Engineer: The target is a YciI family protein from Rhodococcus: MVKTSLMTTLQPTRLSSIDPIEGALESRRKMTLYLVTYVHPDPVGWEHYLKPHLEWIAQQVEAGTLLASGPTTVAELETRSAALLFQCEDEDTLHRTLDSDPYLVHGQVSNMTCQAWDPIFGVLNERSSRAGRSTERTVSEVLAMFGPHTTTRWSPPRKTRSTRSRVDSRQ

The starting design is a 69-residue minibinder: MPIRLRLRVYRRRRGYLILARLENGPATYAIRRILSEFKRLGGNLRPYTINVKKLSERDFEIEAFAPFA

Here is the predicted structure of the unmutated complex.
């Protein structure tokens, strides 16, 4: 007879709404992008909750937490789906944001995926771990990590940063 | 009617599987608890998938999976 479900009535969400001060205090400001996908199995339910969902979307856009959102097409199945790109300080903030999406609240999403995403190439580069780096530099850095001849990385130049550049690809 | 949520966590070869049965509540209640459990099991957020089967307006079966890092 454990009433552990009652612990949820302590309303952790109410406590989490106080946490904006905690986010500001970290000042480590590492904002992470999260790519979230939805699949909507019931077109009637999708349409029924569309208006409150769009109102929620508008709130997240205005708050700056939702950078992009829109439908994706699964042509063979006629099933509606969407992708949502969030920028949040951490997983807890993302979860609190998702808690109030009417589509999730009302069970209109049969499959949801979520993953952190690092857009090191493209127009969103400024929000990535390689913000401000040129495409050419980012390509070179990635290839250096996974290049075909890692043994050419034996040079231990631990002295100065203005050393002659090392060539790791003489294939 | 009180919200009732049961979670079962399984360690599989490729990751953690969480099965949830939610009665008398919104699906986001269960999803939030599942995501908290993944955080406890592995720390940083990792890719995850959550499948929601709607049994009624307030009753759901949920299957979630998060692979090992």
């Amino acid at each position: 007879m454990v009433k552990t479900s009652l612990m949820t009535t302590l309303q952790p969400t109410r406590l989490s709404s106080i946490d904006p001060i905690e986010g500001a205090l970290e000042s480590r400001r590492k904002m992470t992008l999260y790519l979230v996908t939805y699949v909507h199995p019931d077109p009637v339910g999708w349409e029924h909750y569309l208006k409150p969902h769009l109102e929620w979307i508008a709130q997240q856009v205005e708050a700056g937490t939702l950078l992009a959102s829109g439908p994706t097409t699964v042509a063979e199945l006629e099933t509606r789906s969407a992708a949502l790109l969030f920028q949040c300080e951490d997983e807890d903030t993302l979860h609190r944001t998702l808690d109030s999406d009417p589509y999730l609240v009302h069970g209109q999403v049969s499959n949801m995926t979520c993953q952190a995403w690092d857009p090191i190439f493209g127009v969103l580069n400024e929000r990535s771990s390689r913000a401000g780096r040129s495409t050419e530099r980012t390509v070179s850095e990635v290839l250096a990590m996974f290049g075909p001849h890692t043994t050419t990385r034996w040079s231990p130049p631990r002295k100065t940063r203005s050393t002659r550049s090392r060539v790791d690809s003489r294939q | 009617m009180p919200i009732r949520l049961r979670l079962r966590v399984y360690r599989r070869r490729r990751g953690y599987l969480i099965l949830a049965r939610l009665e008398n509540g919104p699906a986001t209640y269960a999803i939030r608890r599942i995501l908290s459990e993944f955080k406890r099991l592995g720390g940083n957020l990792r890719p995850y998938t959550i499948n929601v089967k709607k049994l009624s307006e307030r009753d759901f079966e949920i299957e979630a999976f998060a692979p090992f890092a």

Where does it sit?

Analyst: Its third strand pairs with the target strand around Ser110 to Cys114, while its first helix lies against target Asp92, His95, Asp99, Leu104 and Val105. All structures and outcomes here are computed predictions, untested by experiment.

Engineer: Can the binder replacements Leu35Phe, Leu45Phe and Phe60Pro together be regarded as beneficial?

Analyst: No, they are predicted to be detrimental. The original residues rest against target His95, Tyr34 and Gly107 respectively, but the variant cannot be placed reliably. Larger rings may crowd the interface, or proline may disrupt the fourth strand.

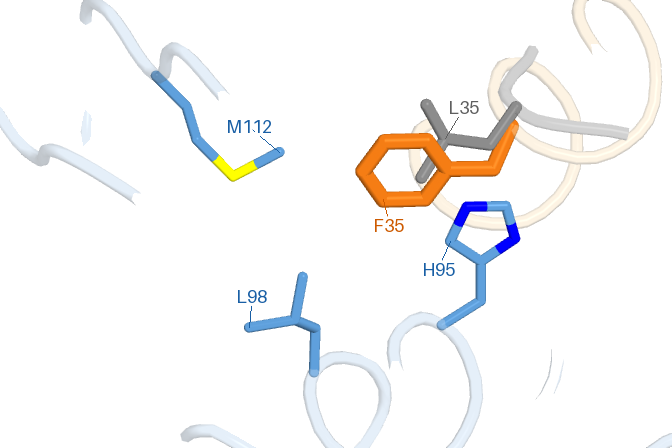
Leu35Phe on the earlier pose near target His95, Leu98 and Met112, with the old side chain gray, the new orange and target residues blue. Each close-up shows one of several predicted models, with close polar atoms joined by dashes; the discussion ignores those that don't recur across predictions.

Engineer: Would binding suffer with Ala27Leu, Leu35Lys and Val52Arg?

Analyst: Yes, it is expected to suffer. Binder Ala27 grazes target Leu104 and Val105, Leu35 meets target His95, and Val52 pairs with the backbone of target Ser110. The variant's position is uncertain, so contacts cannot identify the cause.

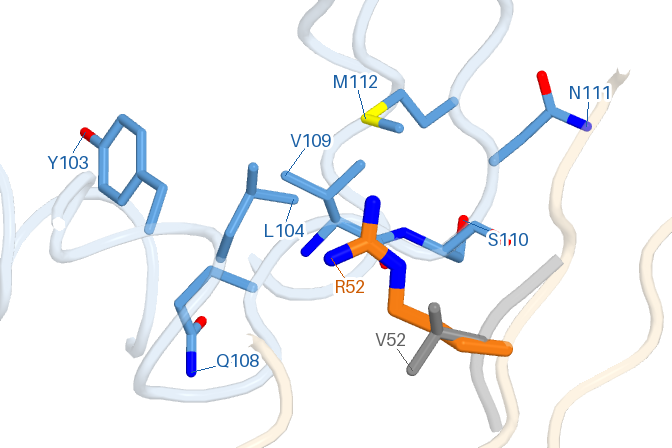
Val52Arg on the earlier pose, near target Leu104, Val109 and Ser110.

Engineer: Is Ile31Ala with Arg46Ile and Tyr48Glu an upgrade?

Analyst: No, a predicted downgrade, with no dependable pose. Binder Tyr48 originally covers target Met112 and Cys114, while the other two make only glancing contact. Glutamate may suit that nonpolar patch poorly, though its effect is not isolated.

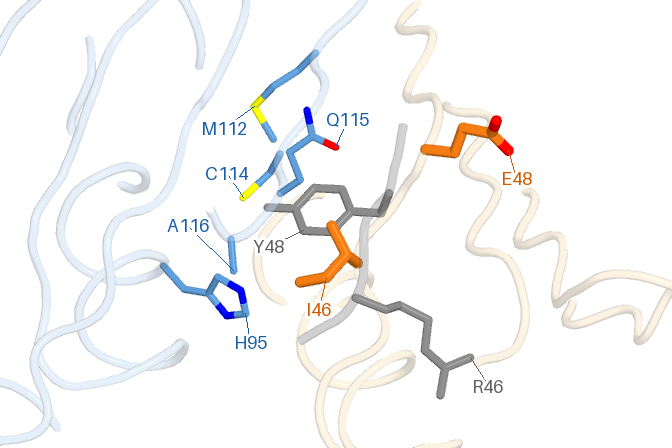
Tyr48Glu and Arg46Ile on the earlier pose, near target His95, Met112 and Cys114.

Engineer: Is Pro47Ser expected to enhance or reduce affinity?

Analyst: It is expected to enhance it greatly, and this variant becomes the incumbent, the design to beat. Proline rests against target Gln115, whereas serine hydrogen-bonds to it. Binder Arg46 and Ala27 also gain backbone hydrogen bonds to target Ala116 and Val105 respectively. Removing the rigid proline plausibly lets the strand pairing extend.

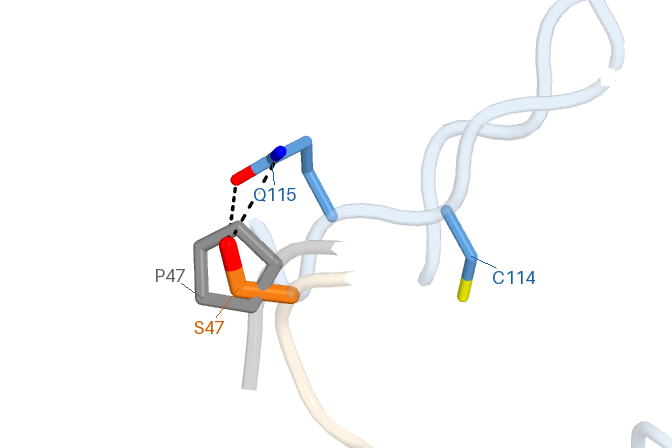
Pro47Ser beside target Cys114 and Gln115.

Engineer: How does a variant with Leu45Met, Arg46Ser and Ile50Leu stack up against the incumbent?

Analyst: Behind it on predicted binding. The pose shifts, though binder positions 45 and 50 keep their partners. In the loop, Arg46's salt bridge to target Glu91 becomes a serine hydrogen bond, and the lost charge attraction may contribute.

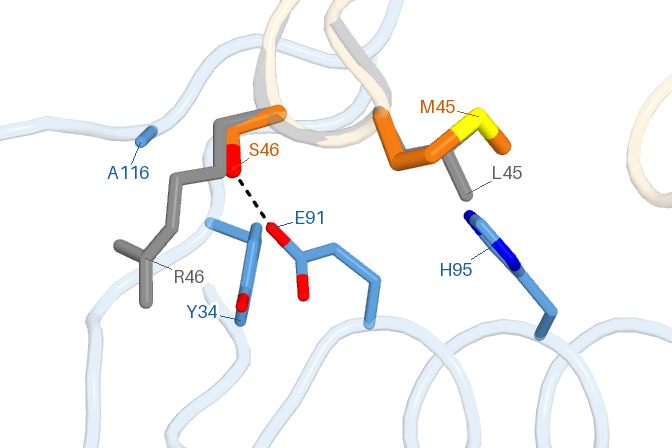
Arg46Ser and Leu45Met near target Glu91 and Ala116, with the old binder overlaid on the new pose.

Engineer: Does Gly43Ala benefit target engagement?

Analyst: No, it is modelled as inconsequential and is not kept. Neither residue at this binder loop position makes lasting contact with the target.

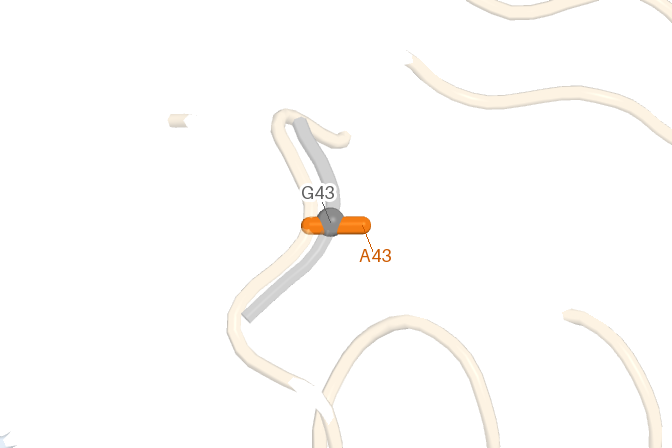
Gly43Ala in the new pose, with no target residue close enough to draw.

Engineer: If Ile31Val, Arg46Leu and Tyr48Lys were made, would binding suffer?

Analyst: Yes, predicted binding suffers badly, and no reliable pose emerges. In the incumbent, Ile31 has no steady contact, Arg46 pairs with target Glu91, and Tyr48 lies against target His95 and Cys114, hydrogen-bonding to the histidine. Losing both the salt bridge and the ring may explain the drop.

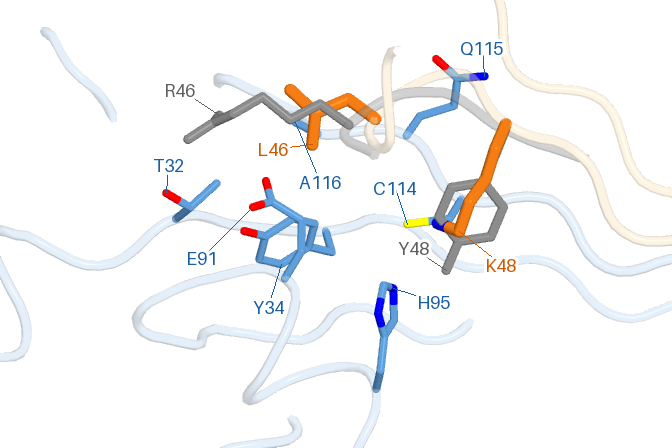
Tyr48Lys and Arg46Leu on the earlier pose, near target Glu91, His95 and Cys114.

Engineer: Is Leu35Arg an upgrade?

Analyst: No, a computed downgrade. This helix position still touches target His95 and gains a salt bridge to target Asp99. However, binder Leu45 loses its packing and Arg46 its salt bridge with target Glu91, and binder Ala27 loses its backbone bond to target Val105. The new charge pair seems not to repay those losses.

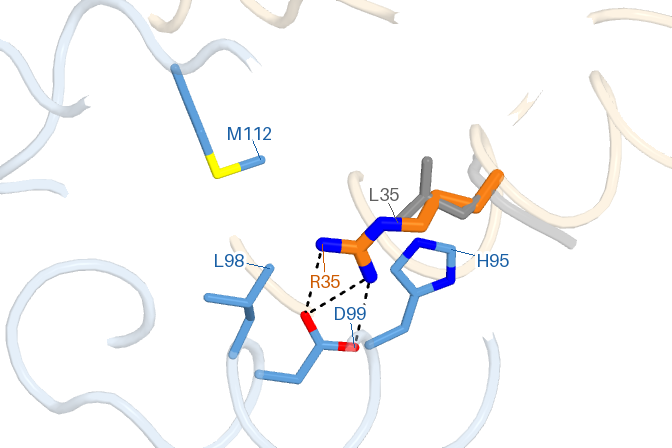
Leu35Arg among target His95, Leu98, Asp99 and Met112.

Engineer: Should Ile3Pro raise or lower affinity?

Analyst: It is expected to do neither, so the incumbent stays. This loop position has no persistent target contact either way, although binder Leu45 picks up contact with target His95.

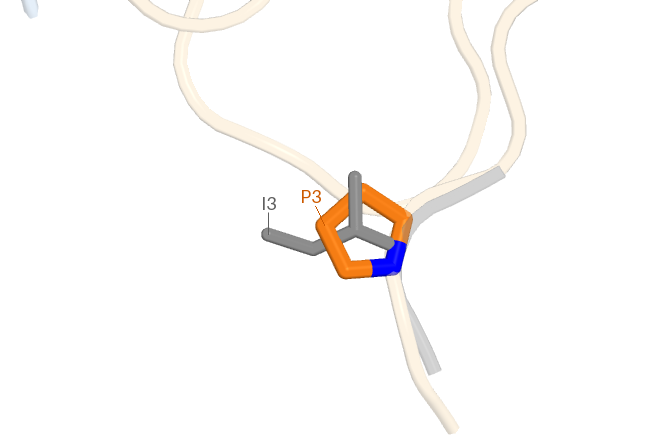
Ile3Pro, with no target residue near enough to show.

Engineer: How does Arg46Glu compare with the incumbent?

Analyst: Far behind on predicted binding. The backbone bond and packing with target Ala116 survive, but the salt bridge gives way to a negative charge beside target Glu91. As a lone replacement, it points to the importance of charge here.

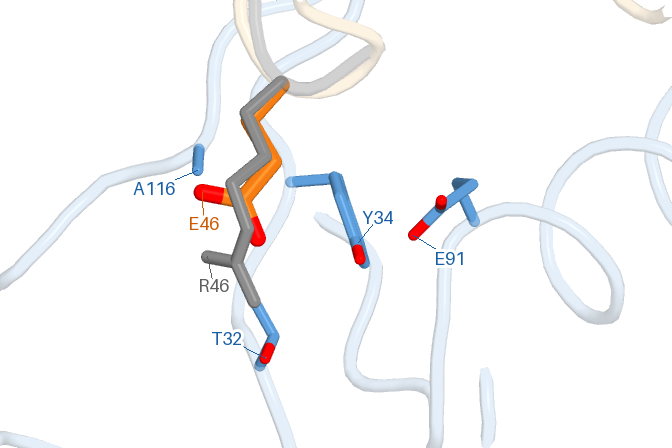
Arg46Glu near target Thr32, Tyr34, Glu91 and Ala116.

Engineer: Can Leu45His, Arg46Ser and Tyr48Leu be considered beneficial?

Analyst: No, they are predicted to be highly detrimental. Backbone pairing persists, but the packing and salt bridge at target Glu91 go, leaving a backbone hydrogen bond from binder His45. Leu48 lacks the tyrosine's hold on target His95. The pose shifts, and binder Lys54 and Glu57 release target His106. Strand pairing alone appears insufficient.

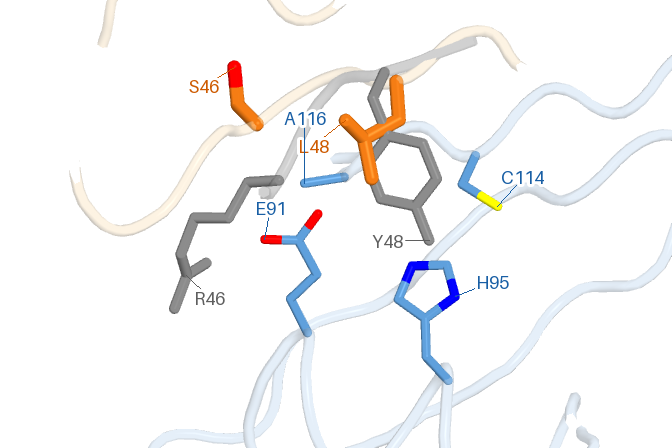
Arg46Ser and Tyr48Leu near target Glu91, His95 and Cys114, with the old binder overlaid on the new pose.

Engineer: Would Thr28Ser, Ser47Ala and Ile50Leu hurt binding?

Analyst: Yes, severely, according to the prediction. Binder position 28 loses contact with target Asp99, and position 47 its hydrogen bond to target Gln115, while Leu50 still meets target Met112. Despite some new packing elsewhere, binder Glu57 also loses its bonds to target Tyr49 and His106. No single replacement can be blamed.

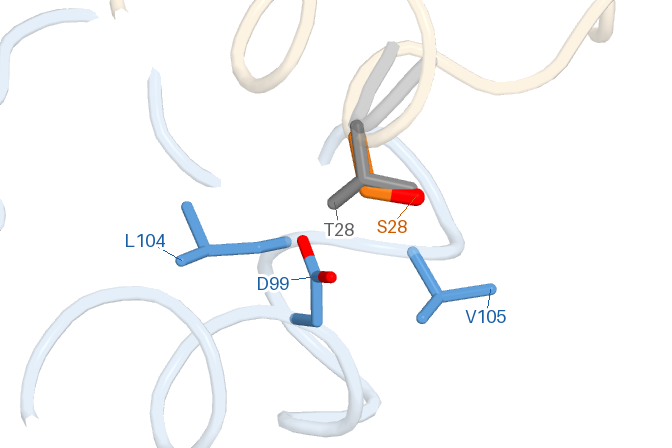
Thr28Ser near target Asp99, Leu104 and Val105, with the old binder overlaid on the new pose.

Engineer: Do Leu19Phe, Gly43Ala and Phe60Tyr make an upgrade?

Analyst: Yes, a predicted upgrade, and all three join Pro47Ser in the incumbent. Binder positions 19 and 43 have no steady target contact, and Tyr60 rests on target Gly107 as phenylalanine does. The pose shifts and binder Glu57 loses its bond to target Tyr49. These contacts do not explain the gain.

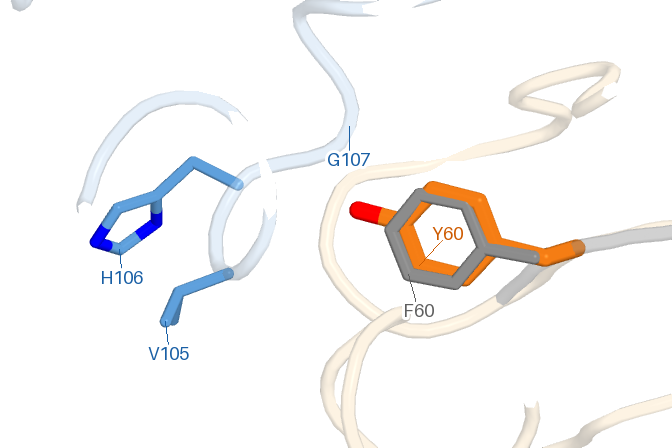
Phe60Tyr beside target Val105, His106 and Gly107.

Engineer: Are Arg13Gln, Arg46Val and Thr49Leu together affinity-enhancing or affinity-reducing?

Analyst: They are expected to be strongly reducing. Binder position 13 has no regular partner, but Val46 cannot form the salt bridge to target Glu91. Binder position 49 trades hydrogen bonds with target Asn111 and Met112 for packing against Thr113, and the pose shifts. Either polar loss could matter.

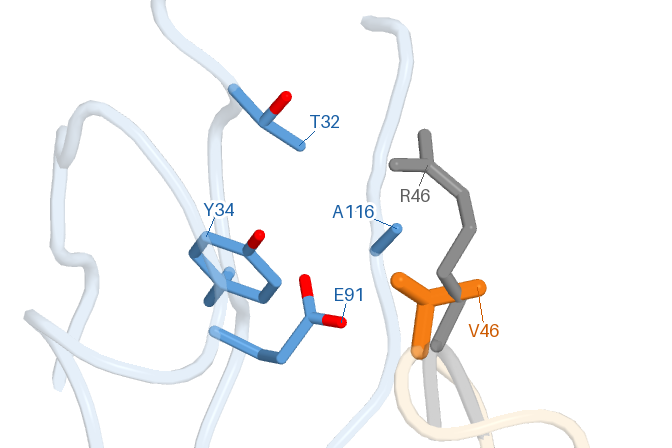
Arg46Val near target Thr32, Tyr34, Glu91 and Ala116.

Engineer: Where does Ser47Thr stand against the incumbent?

Analyst: Roughly level in modelled binding, and it is not kept. In this incumbent, serine only brushes target Cys114 and Gln115, and threonine does likewise despite a shifted pose. The earlier gain may therefore owe more to removing proline than to bonding with Gln115.

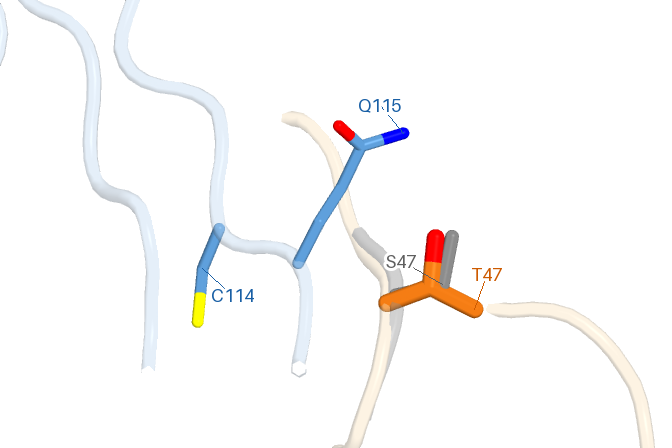
Ser47Thr beside target Cys114 and Gln115.

Engineer: Are Leu45Ile, Arg46Tyr and Tyr48Phe beneficial for engagement?

Analyst: No, they are predicted to be very detrimental, and the binder's placement becomes uncertain. The incumbent's Leu45 and Arg46 engage target Glu91, and its Tyr48 hydrogen-bonds to target His95. Losing the arginine's charge and the Tyr48 hydroxyl could both contribute.

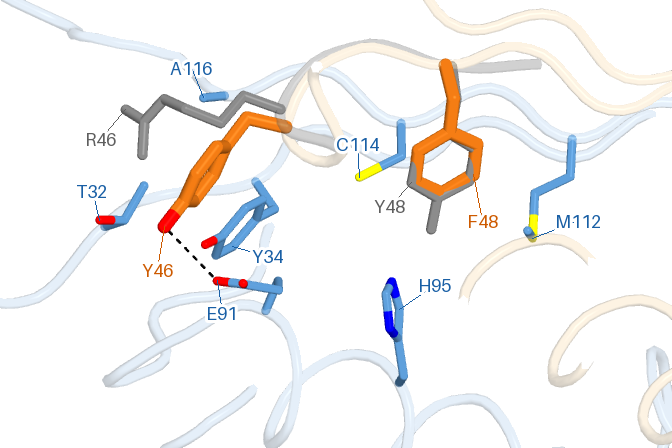
Arg46Tyr and Tyr48Phe near target Glu91, His95, Cys114 and Ala116.

Engineer: Which design is best overall?

Analyst: The one carrying Leu19Phe, Gly43Ala, Pro47Ser and Phe60Tyr: MPIRLRLRVYRRRRGYLIFARLENGPATYAIRRILSEFKRLGANLRSYTINVKKLSERDYEIEAFAPFA

Its predicted binding is far better than the starting design's, and its interface is modelled with confidence.

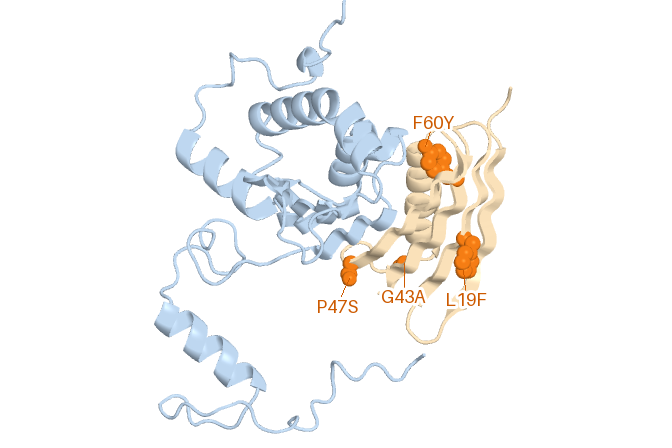
The final complex, with the target pale blue, the binder pale orange and side chains that differ from the start as orange spheres.

Engineer: What does this target want from a binder?

Analyst: The predictions favor backbone pairing from binder positions 46, 48, 50 and 52 to target Ala116, Cys114, Met112 and Ser110, with serine or threonine at binder position 47. Along that stretch they favor positive Arg46 facing target Glu91, Tyr48 offering its ring and hydroxyl to target His95, and polar Thr49 beside target Asn111. The evidence for the last two comes only from combined replacements.

On the binder helix, the favored design keeps Thr28 against target Leu104 and Val105, Leu35 against target His95, and positive Arg32 and Lys39 opposite target Asp99 and Asp92, although those two salt bridges are never varied. A ring at binder position 60 covers target Gly107.

The predictions argue most directly against proline at binder position 47, a negative charge at 46 and arginine at 35. Every variant that gives up Arg46 falls behind.